A binder for this site on a nucleotidyltransferase domain-containing protein from an Elusimicrobiota bacterium faced a mixed chemical problem. The surface is largely helical, with greasy side chains interspersed among lysines and glutamates, so covering the nonpolar patches also meant accommodating the charges beside them.

Target sequence: MKSLYKILAVQNQNAKKYFQNYKFYVKEIKKMLKENFKDVKVYVFGSVVRDDYRPDSDIDILIVSNEIPESLFEQAKIKVMIKKMFEDAPFEIHITNFVQYESWYKRFIKENYIEINDEN

Starting sequence of the 69-residue minibinder: SVKEIIKRMKKLFKKDEPDDKEIESLKNELKALGNKELLTSFFEQLLYQYPGKEEEIEKSYKEALKEIN

Predicted structure:
Amino acid sequence: MKSLYKILAVQNQNAKKYFQNYKFYVKEIKKMLKENFKDVKVYVFGSVVRDDYRPDSDIDILIVSNEIPESLFEQAKIKVMIKKMFEDAPFEIHITNFVQYESWYKRFIKENYIEINDEN
Amino acid sequence: SVKEIIKRMKKLFKKDEPDDKEIESLKNELKALGNKELLTSFFEQLLYQYPGKEEEIEKSYKEALKEIN
Repeated sequence: MKSLYKILAVQNQNAKKYFQNYKFYVKEIKKMLKENFKDVKVYVFGSVVRDDYRPDSDIDILIVSNEIPESLFEQAKIKVMIKKMFEDAPFEIHITNFVQYESWYKRFIKENYIEINDEN
Repeated sequence: SVKEIIKRMKKLFKKDEPDDKEIESLKNELKALGNKELLTSFFEQLLYQYPGKEEEIEKSYKEALKEIN
């Protein structure tokens, strides 16, 4: 399901830089998340990874952690924090734990994902 | 319908000062719809636009969530 913030974003900005450089921007997001969630893994999937995105595409970011609260409201606060880092970016944020990641997210994103590592 | 609610949210939050009556109306329709993810997305946008009202928004969210079965 599409995030409401993506639907409601007022876009007068060129989103091209985010599609061309998504690894850089998502790495910054991971750095911020690791300050509070040491087990966090971050993946990017979808059309941006396949290099077949359209101008109105989003960049799907999957955040996996057992330390992030399961509360939907607490997760919404984290999504707002990420949105504030790059307000004009077309990010769609998905938060899950490792159990749900193994049981269903992994099946959906199998061949069309990249794990974002600190090393780059 | 879900599509109509999303359209109204989009129109509402494009305004610099969203109308309080429309916020309340949408909240009530989202409660009636019973879609927790969409309700949460609505409150996420409120958090984004009103950083000084987090406690009020959280209270309203918890109340609305209790009304969904």

The effect of each substitution was inferred from computed structures, and neither structures nor outcomes were measured. Each mutant was compared with the parent sequence, meaning the best design up to that point. Substitutions always refer to the binder.

## Position 57

Changing I to L at position 57 was predicted to be beneficial. Both side chains reached from helix 4 to the target's F73, and the binder's Y48 gained a contact with target E87. Moving the branch away from the backbone may have suited the helix or the aromatic ring better. This mutant became the parent sequence.

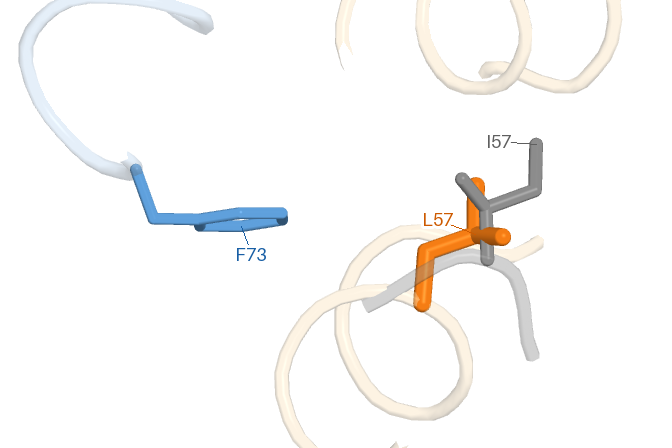
I to L at position 57 beside target F73, with the old side chain gray, the new one orange and the target's residues blue. Each close-up shows one of several predicted models, with close polar atoms joined by dashes; only those that persist from model to model count as bonds in the text.

## Positions 47 and 54

Combining L to V at position 47 with E to R at position 54 was predicted to be severely damaging. L47, in helix 3, had touched target F73, A76 and K77, while E54, in helix 4, had formed a salt bridge with K77. The mutant could not be placed reliably; a shorter hydrophobe, a reversed charge or both could have been responsible.

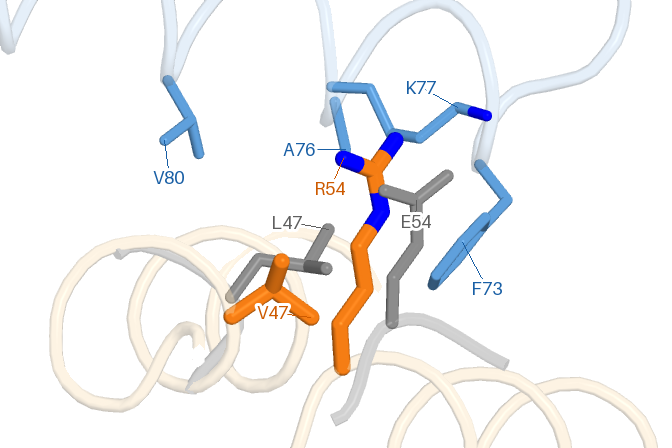
L to V at position 47 and E to R at position 54, overlaid on the parent's pose near target F73, A76, K77 and V80.

## Positions 48 and 58

With Y to Q at position 48 and E to M at position 58, predicted affinity fell steeply. Y48, in helix 3, had lain against target V80, K83, K84 and E87, making a backbone hydrogen bond with K84 and a further hydrogen bond to E87. E58, in helix 4, had touched target F73, close to the like charge of E74. No credible pose emerged, so any relief of repulsion apparently failed to cover the losses.

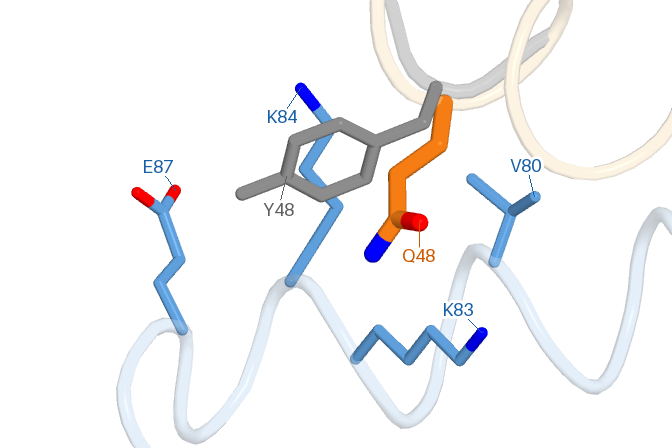
Y to Q at position 48, overlaid on the parent's pose near target V80, K83, K84 and E87.

## Positions 37 and 61

Together, E to Q at position 37 and Y to H at position 61 were expected to enhance affinity greatly. In helix 3, Q37 grazed target L72, where glutamate had made no lasting contact. In helix 4, the smaller ring of H61 still met target F73, and the binder's L47 traded target A76 for V80. The helices may have settled more comfortably, but neither substitution could be credited alone. Both were carried forward.

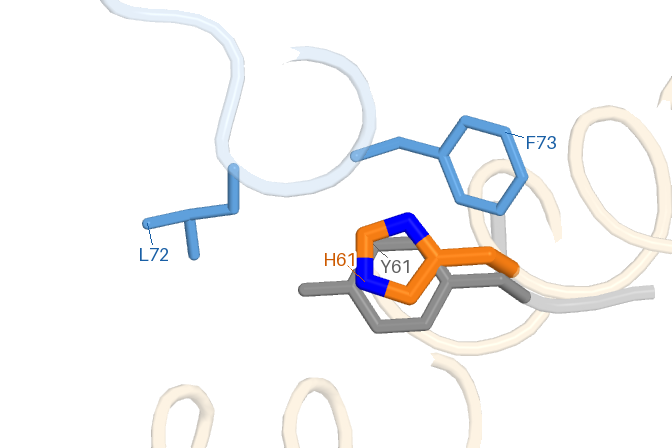
Y to H at position 61, with target L72 and F73.

## Positions 44 and 48

The pairing of E to V at position 44 with Y to F at position 48 was predicted to be highly deleterious. E44, in helix 3, had rested against target A76 and K79. The mutant, whose placement was uncertain, lacked both an acid beside that lysine and the tyrosine hydroxyl available to target E87. Either polar group might have mattered.

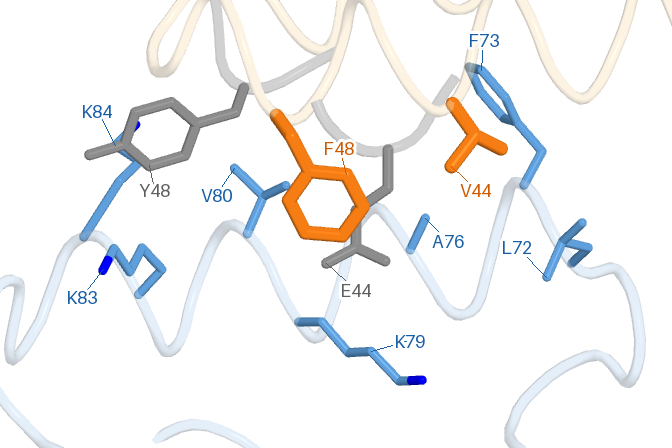
E to V at position 44 and Y to F at position 48, with target residues including A76, K79, V80, K83 and K84.

## Position 59

Substituting K to I at position 59 was predicted to be neutral. Neither residue at this helix 4 position consistently reached the target, which probably explains the indifference. The parent sequence was retained.

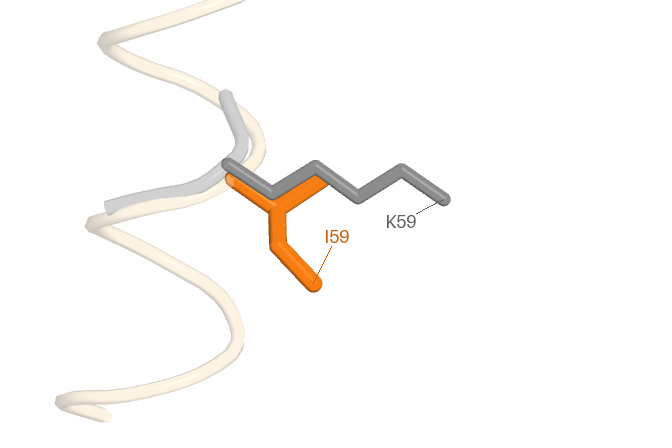
K to I at position 59, with no target residue near enough to draw.

## Position 57 again

The substitution L to H at position 57 was predicted to impair binding badly. Histidine still touched target F73, but the binder's L47 lost target K77 and V80, and its E44 went from packing against target K79 to a salt bridge with it. A polar ring apparently supported the surrounding packing less well than either aliphatic residue had.

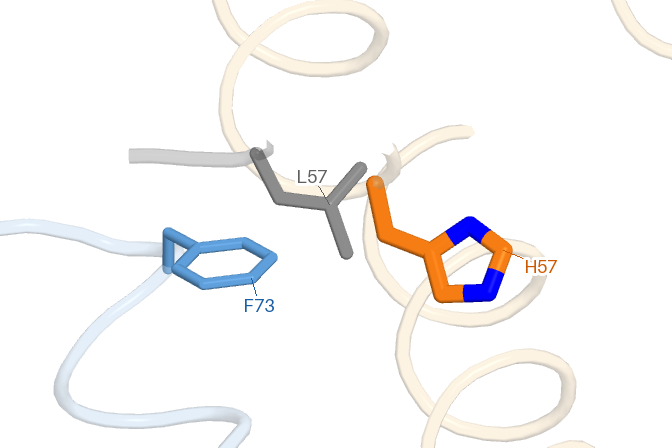
L to H at position 57, next to target F73.

## Positions 40 and 47

Predicted affinity dropped sharply with T to I at position 40 and L to F at position 47. In helix 3, I40 added target F73 to threonine's contact with L72, while F47 kept target K77 and V80. The binder shifted, however: its K62 reached target F73, L57 left that ring, and E54 lost its salt bridge to target K77. Added bulk at either position may have displaced helix 4.

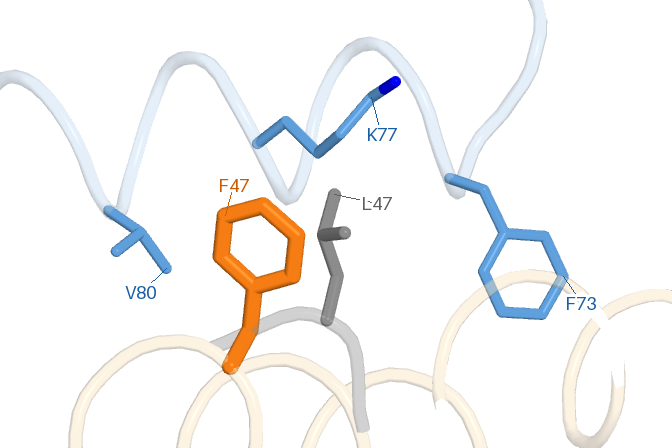
L to F at position 47, among target F73, K77 and V80.

## Position 54

On its own, E to Y at position 54 was predicted to be very damaging. Glutamate had both lain against target K77 and paired with its charge, and the tyrosine mutant had no dependable pose. This suggested that the ion pair helped to locate helix 4, though the bulky ring may also have interfered.

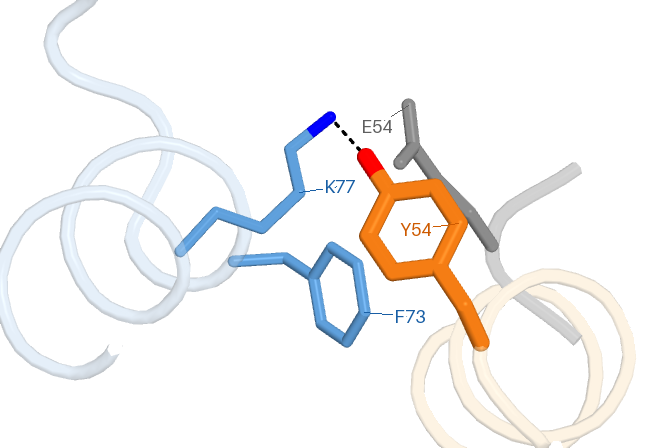
E to Y at position 54, near target F73 and K77.

## Positions 41 and 50

Introducing S to D at position 41 and Y to E at position 50 was predicted to be advantageous. D41, in helix 3, brushed target L4, whereas serine had made no persistent contact, and loop position 50 had none before or after. These contacts explained little, although extra negative charge may have suited the lysine-rich site. The double mutant became the parent sequence.

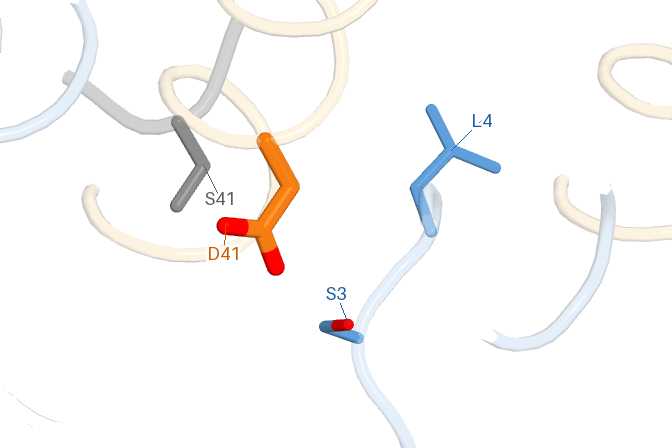
S to D at position 41, near target S3 and L4.

## Position 47

The single substitution L to V at position 47 was expected to reduce affinity drastically. Leucine had spanned target K77 and V80, whereas the valine mutant found no convincing placement. Valine is shorter and less comfortable in a helix, and it was enough to cause the predicted loss without any change at position 54.

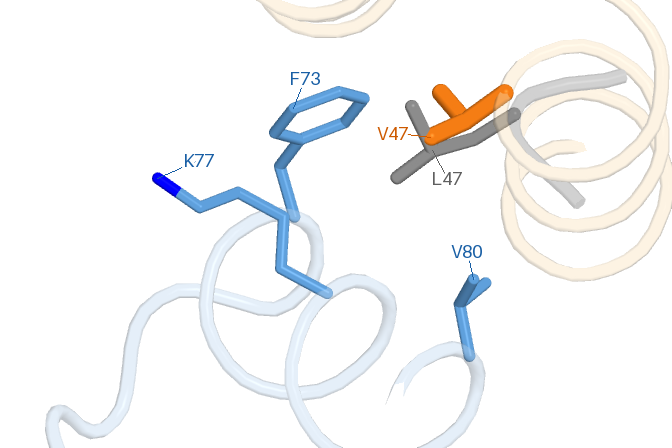
L to V at position 47, overlaid on the parent's pose near target F73, K77 and V80.

## Position 45

Exchanging Q to M at position 45 was predicted to be tolerated, with no clear gain. This helix 3 residue lost its contact with target L8 and the binder shifted, so that contact seemed dispensable. Glutamine stayed in the parent sequence.

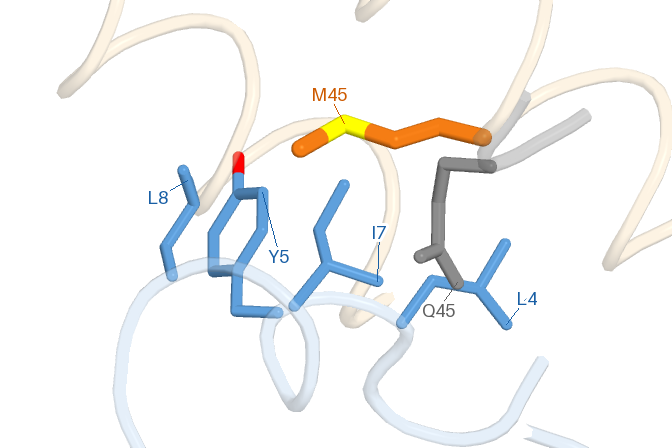
Q to M at position 45, near target L4, Y5, I7 and L8.

## Position 48

Predicted affinity fell a long way with Y to S at position 48. In this parent, tyrosine had touched target Y5, V80, K83, K84 and E87. Serine kept only V80, both hydrogen bonds disappeared, and the binder moved. A hydroxyl on so short a side chain presumably could not replace the ring's reach and surface.

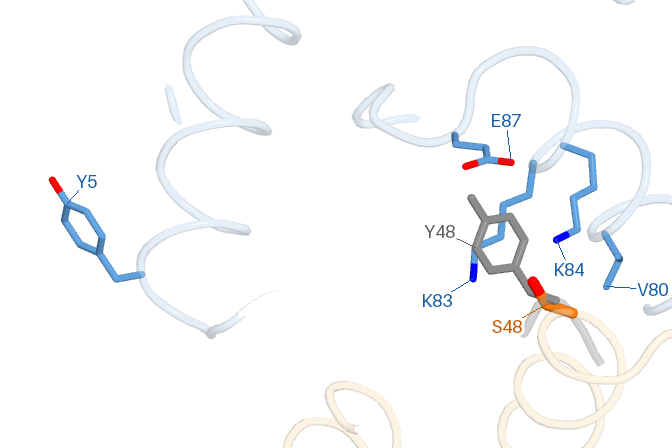
Y to S at position 48, with target Y5, V80, K83, K84 and E87.

## Position 44

The substitution E to K at position 44 was predicted to be strongly deleterious. Besides touching target A76 and K79, glutamate had by now formed a salt bridge with K83. The mutant could not be docked with any certainty, plausibly because it put a positive charge beside two target lysines.

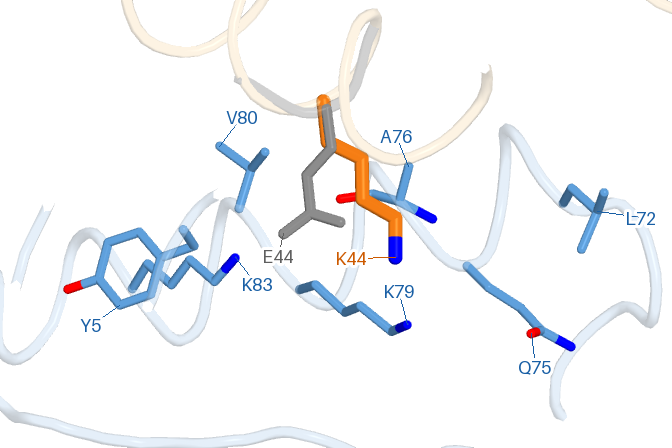
E to K at position 44, overlaid on the parent's pose near target residues including A76, K79 and K83.

## Positions 10 and 41

Making K to Y at position 10 alongside D to S at position 41 was predicted to impair binding severely. K10, in helix 1, had leaned on target I7, and D41 had only skimmed target L4. No reliable pose remained. Since earlier parents had managed with serine, suspicion fell on the new tyrosine, but the two effects were not separated.

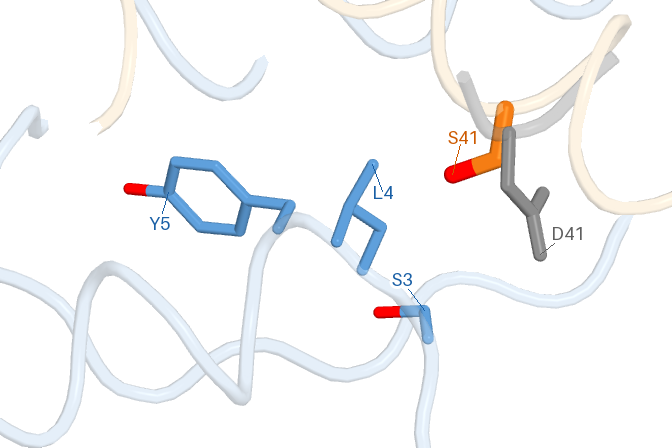
D to S at position 41, overlaid on the parent's pose near target S3, L4 and Y5.

## Position 7

Changing K to R at position 7 left predicted affinity essentially unchanged. The binder shifted, but this helix 1 position kept its charge and made no sustained target contact with either residue. The substitution was not kept.

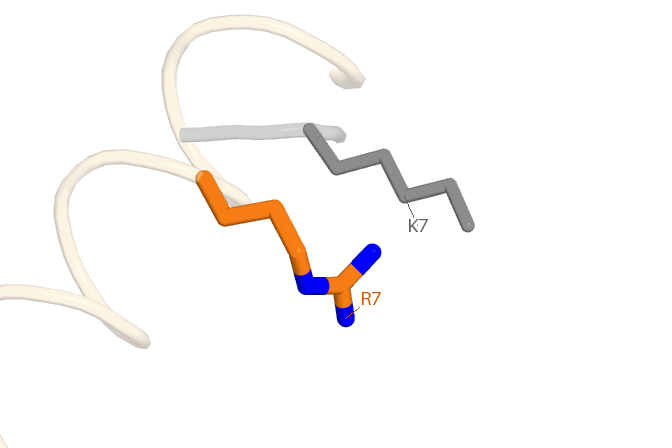
K to R at position 7, with no target residue within drawing range.

## Positions 37 and 61 again

Reverting Q to E at position 37 and H to Y at position 61 was expected to reduce affinity. Position 37 lost its faint contacts with target L72 and K79, while Y61 still met F73. The binder's L47 slid from target V80 back to F73 and A76. This supported the value of the pair, and hinted that it acted partly through the seating of L47.

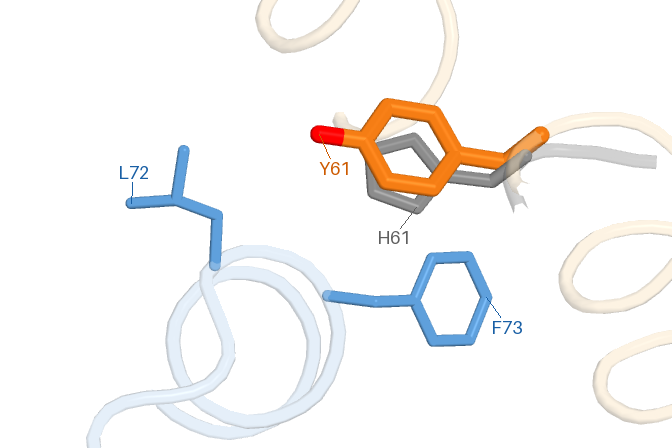
H to Y at position 61, with target L72 and F73.

## Positions 48 and 54

The combination of Y to F at position 48 and E to N at position 54 was predicted to be extremely damaging. It removed the hydroxyl that could bond to target E87 and the charge that paired with target K77, and left no trustworthy pose. Both substitutions roughly preserved shape, pointing to polar chemistry without showing which loss mattered more.

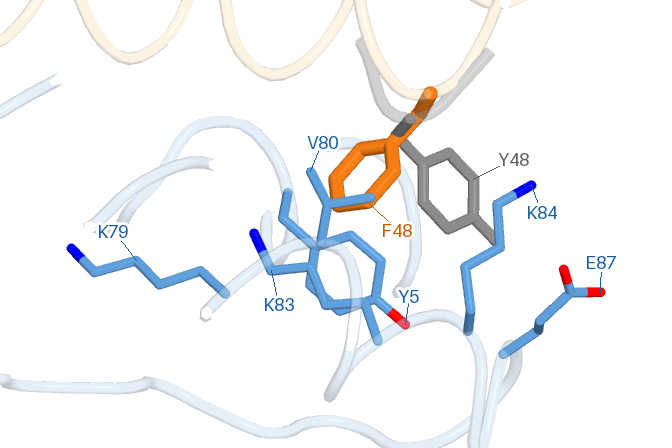
Y to F at position 48, overlaid on the parent's pose near target Y5, K79, V80, K83, K84 and E87.

## What the target wanted

The best design carried Q37, D41, E50, L57 and H61. It had a confidently modelled interface and was predicted to bind far better than the starting sequence.

Final sequence: SVKEIIKRMKKLFKKDEPDDKEIESLKNELKALGNKQLLTDFFEQLLYQEPGKEEELEKSHKEALKEIN

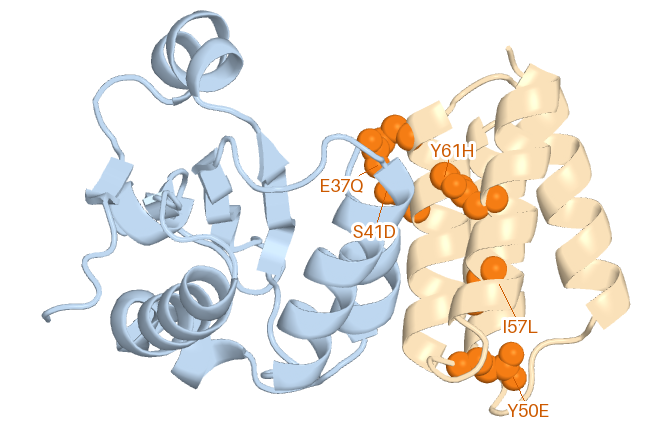
The final complex, with the target pale blue, the binder pale orange and side chains that differ from the start as orange spheres.

The predictions favored an interface carried by binder helices 3 and 4, with I6, M9, K10 and F13 of helix 1 covering the target's N-terminal segment. They favored tyrosine at position 48, stretched across target V80, K83, K84 and E87, and leucines at 47, against target K77 and V80, and at 57, against F73. Glutamates at 44 and 54 suited target K83 and K77. Q37 with H61, and D41 with E50, were supported only as pairs, while positions 7, 45 and 59 each tolerated the one alternative tried.

The predictions argued against shortening the side chains at 47 or 48, putting a polar ring at 57, enlarging 40 and 47 together, or giving up the acids that faced the target's lysines.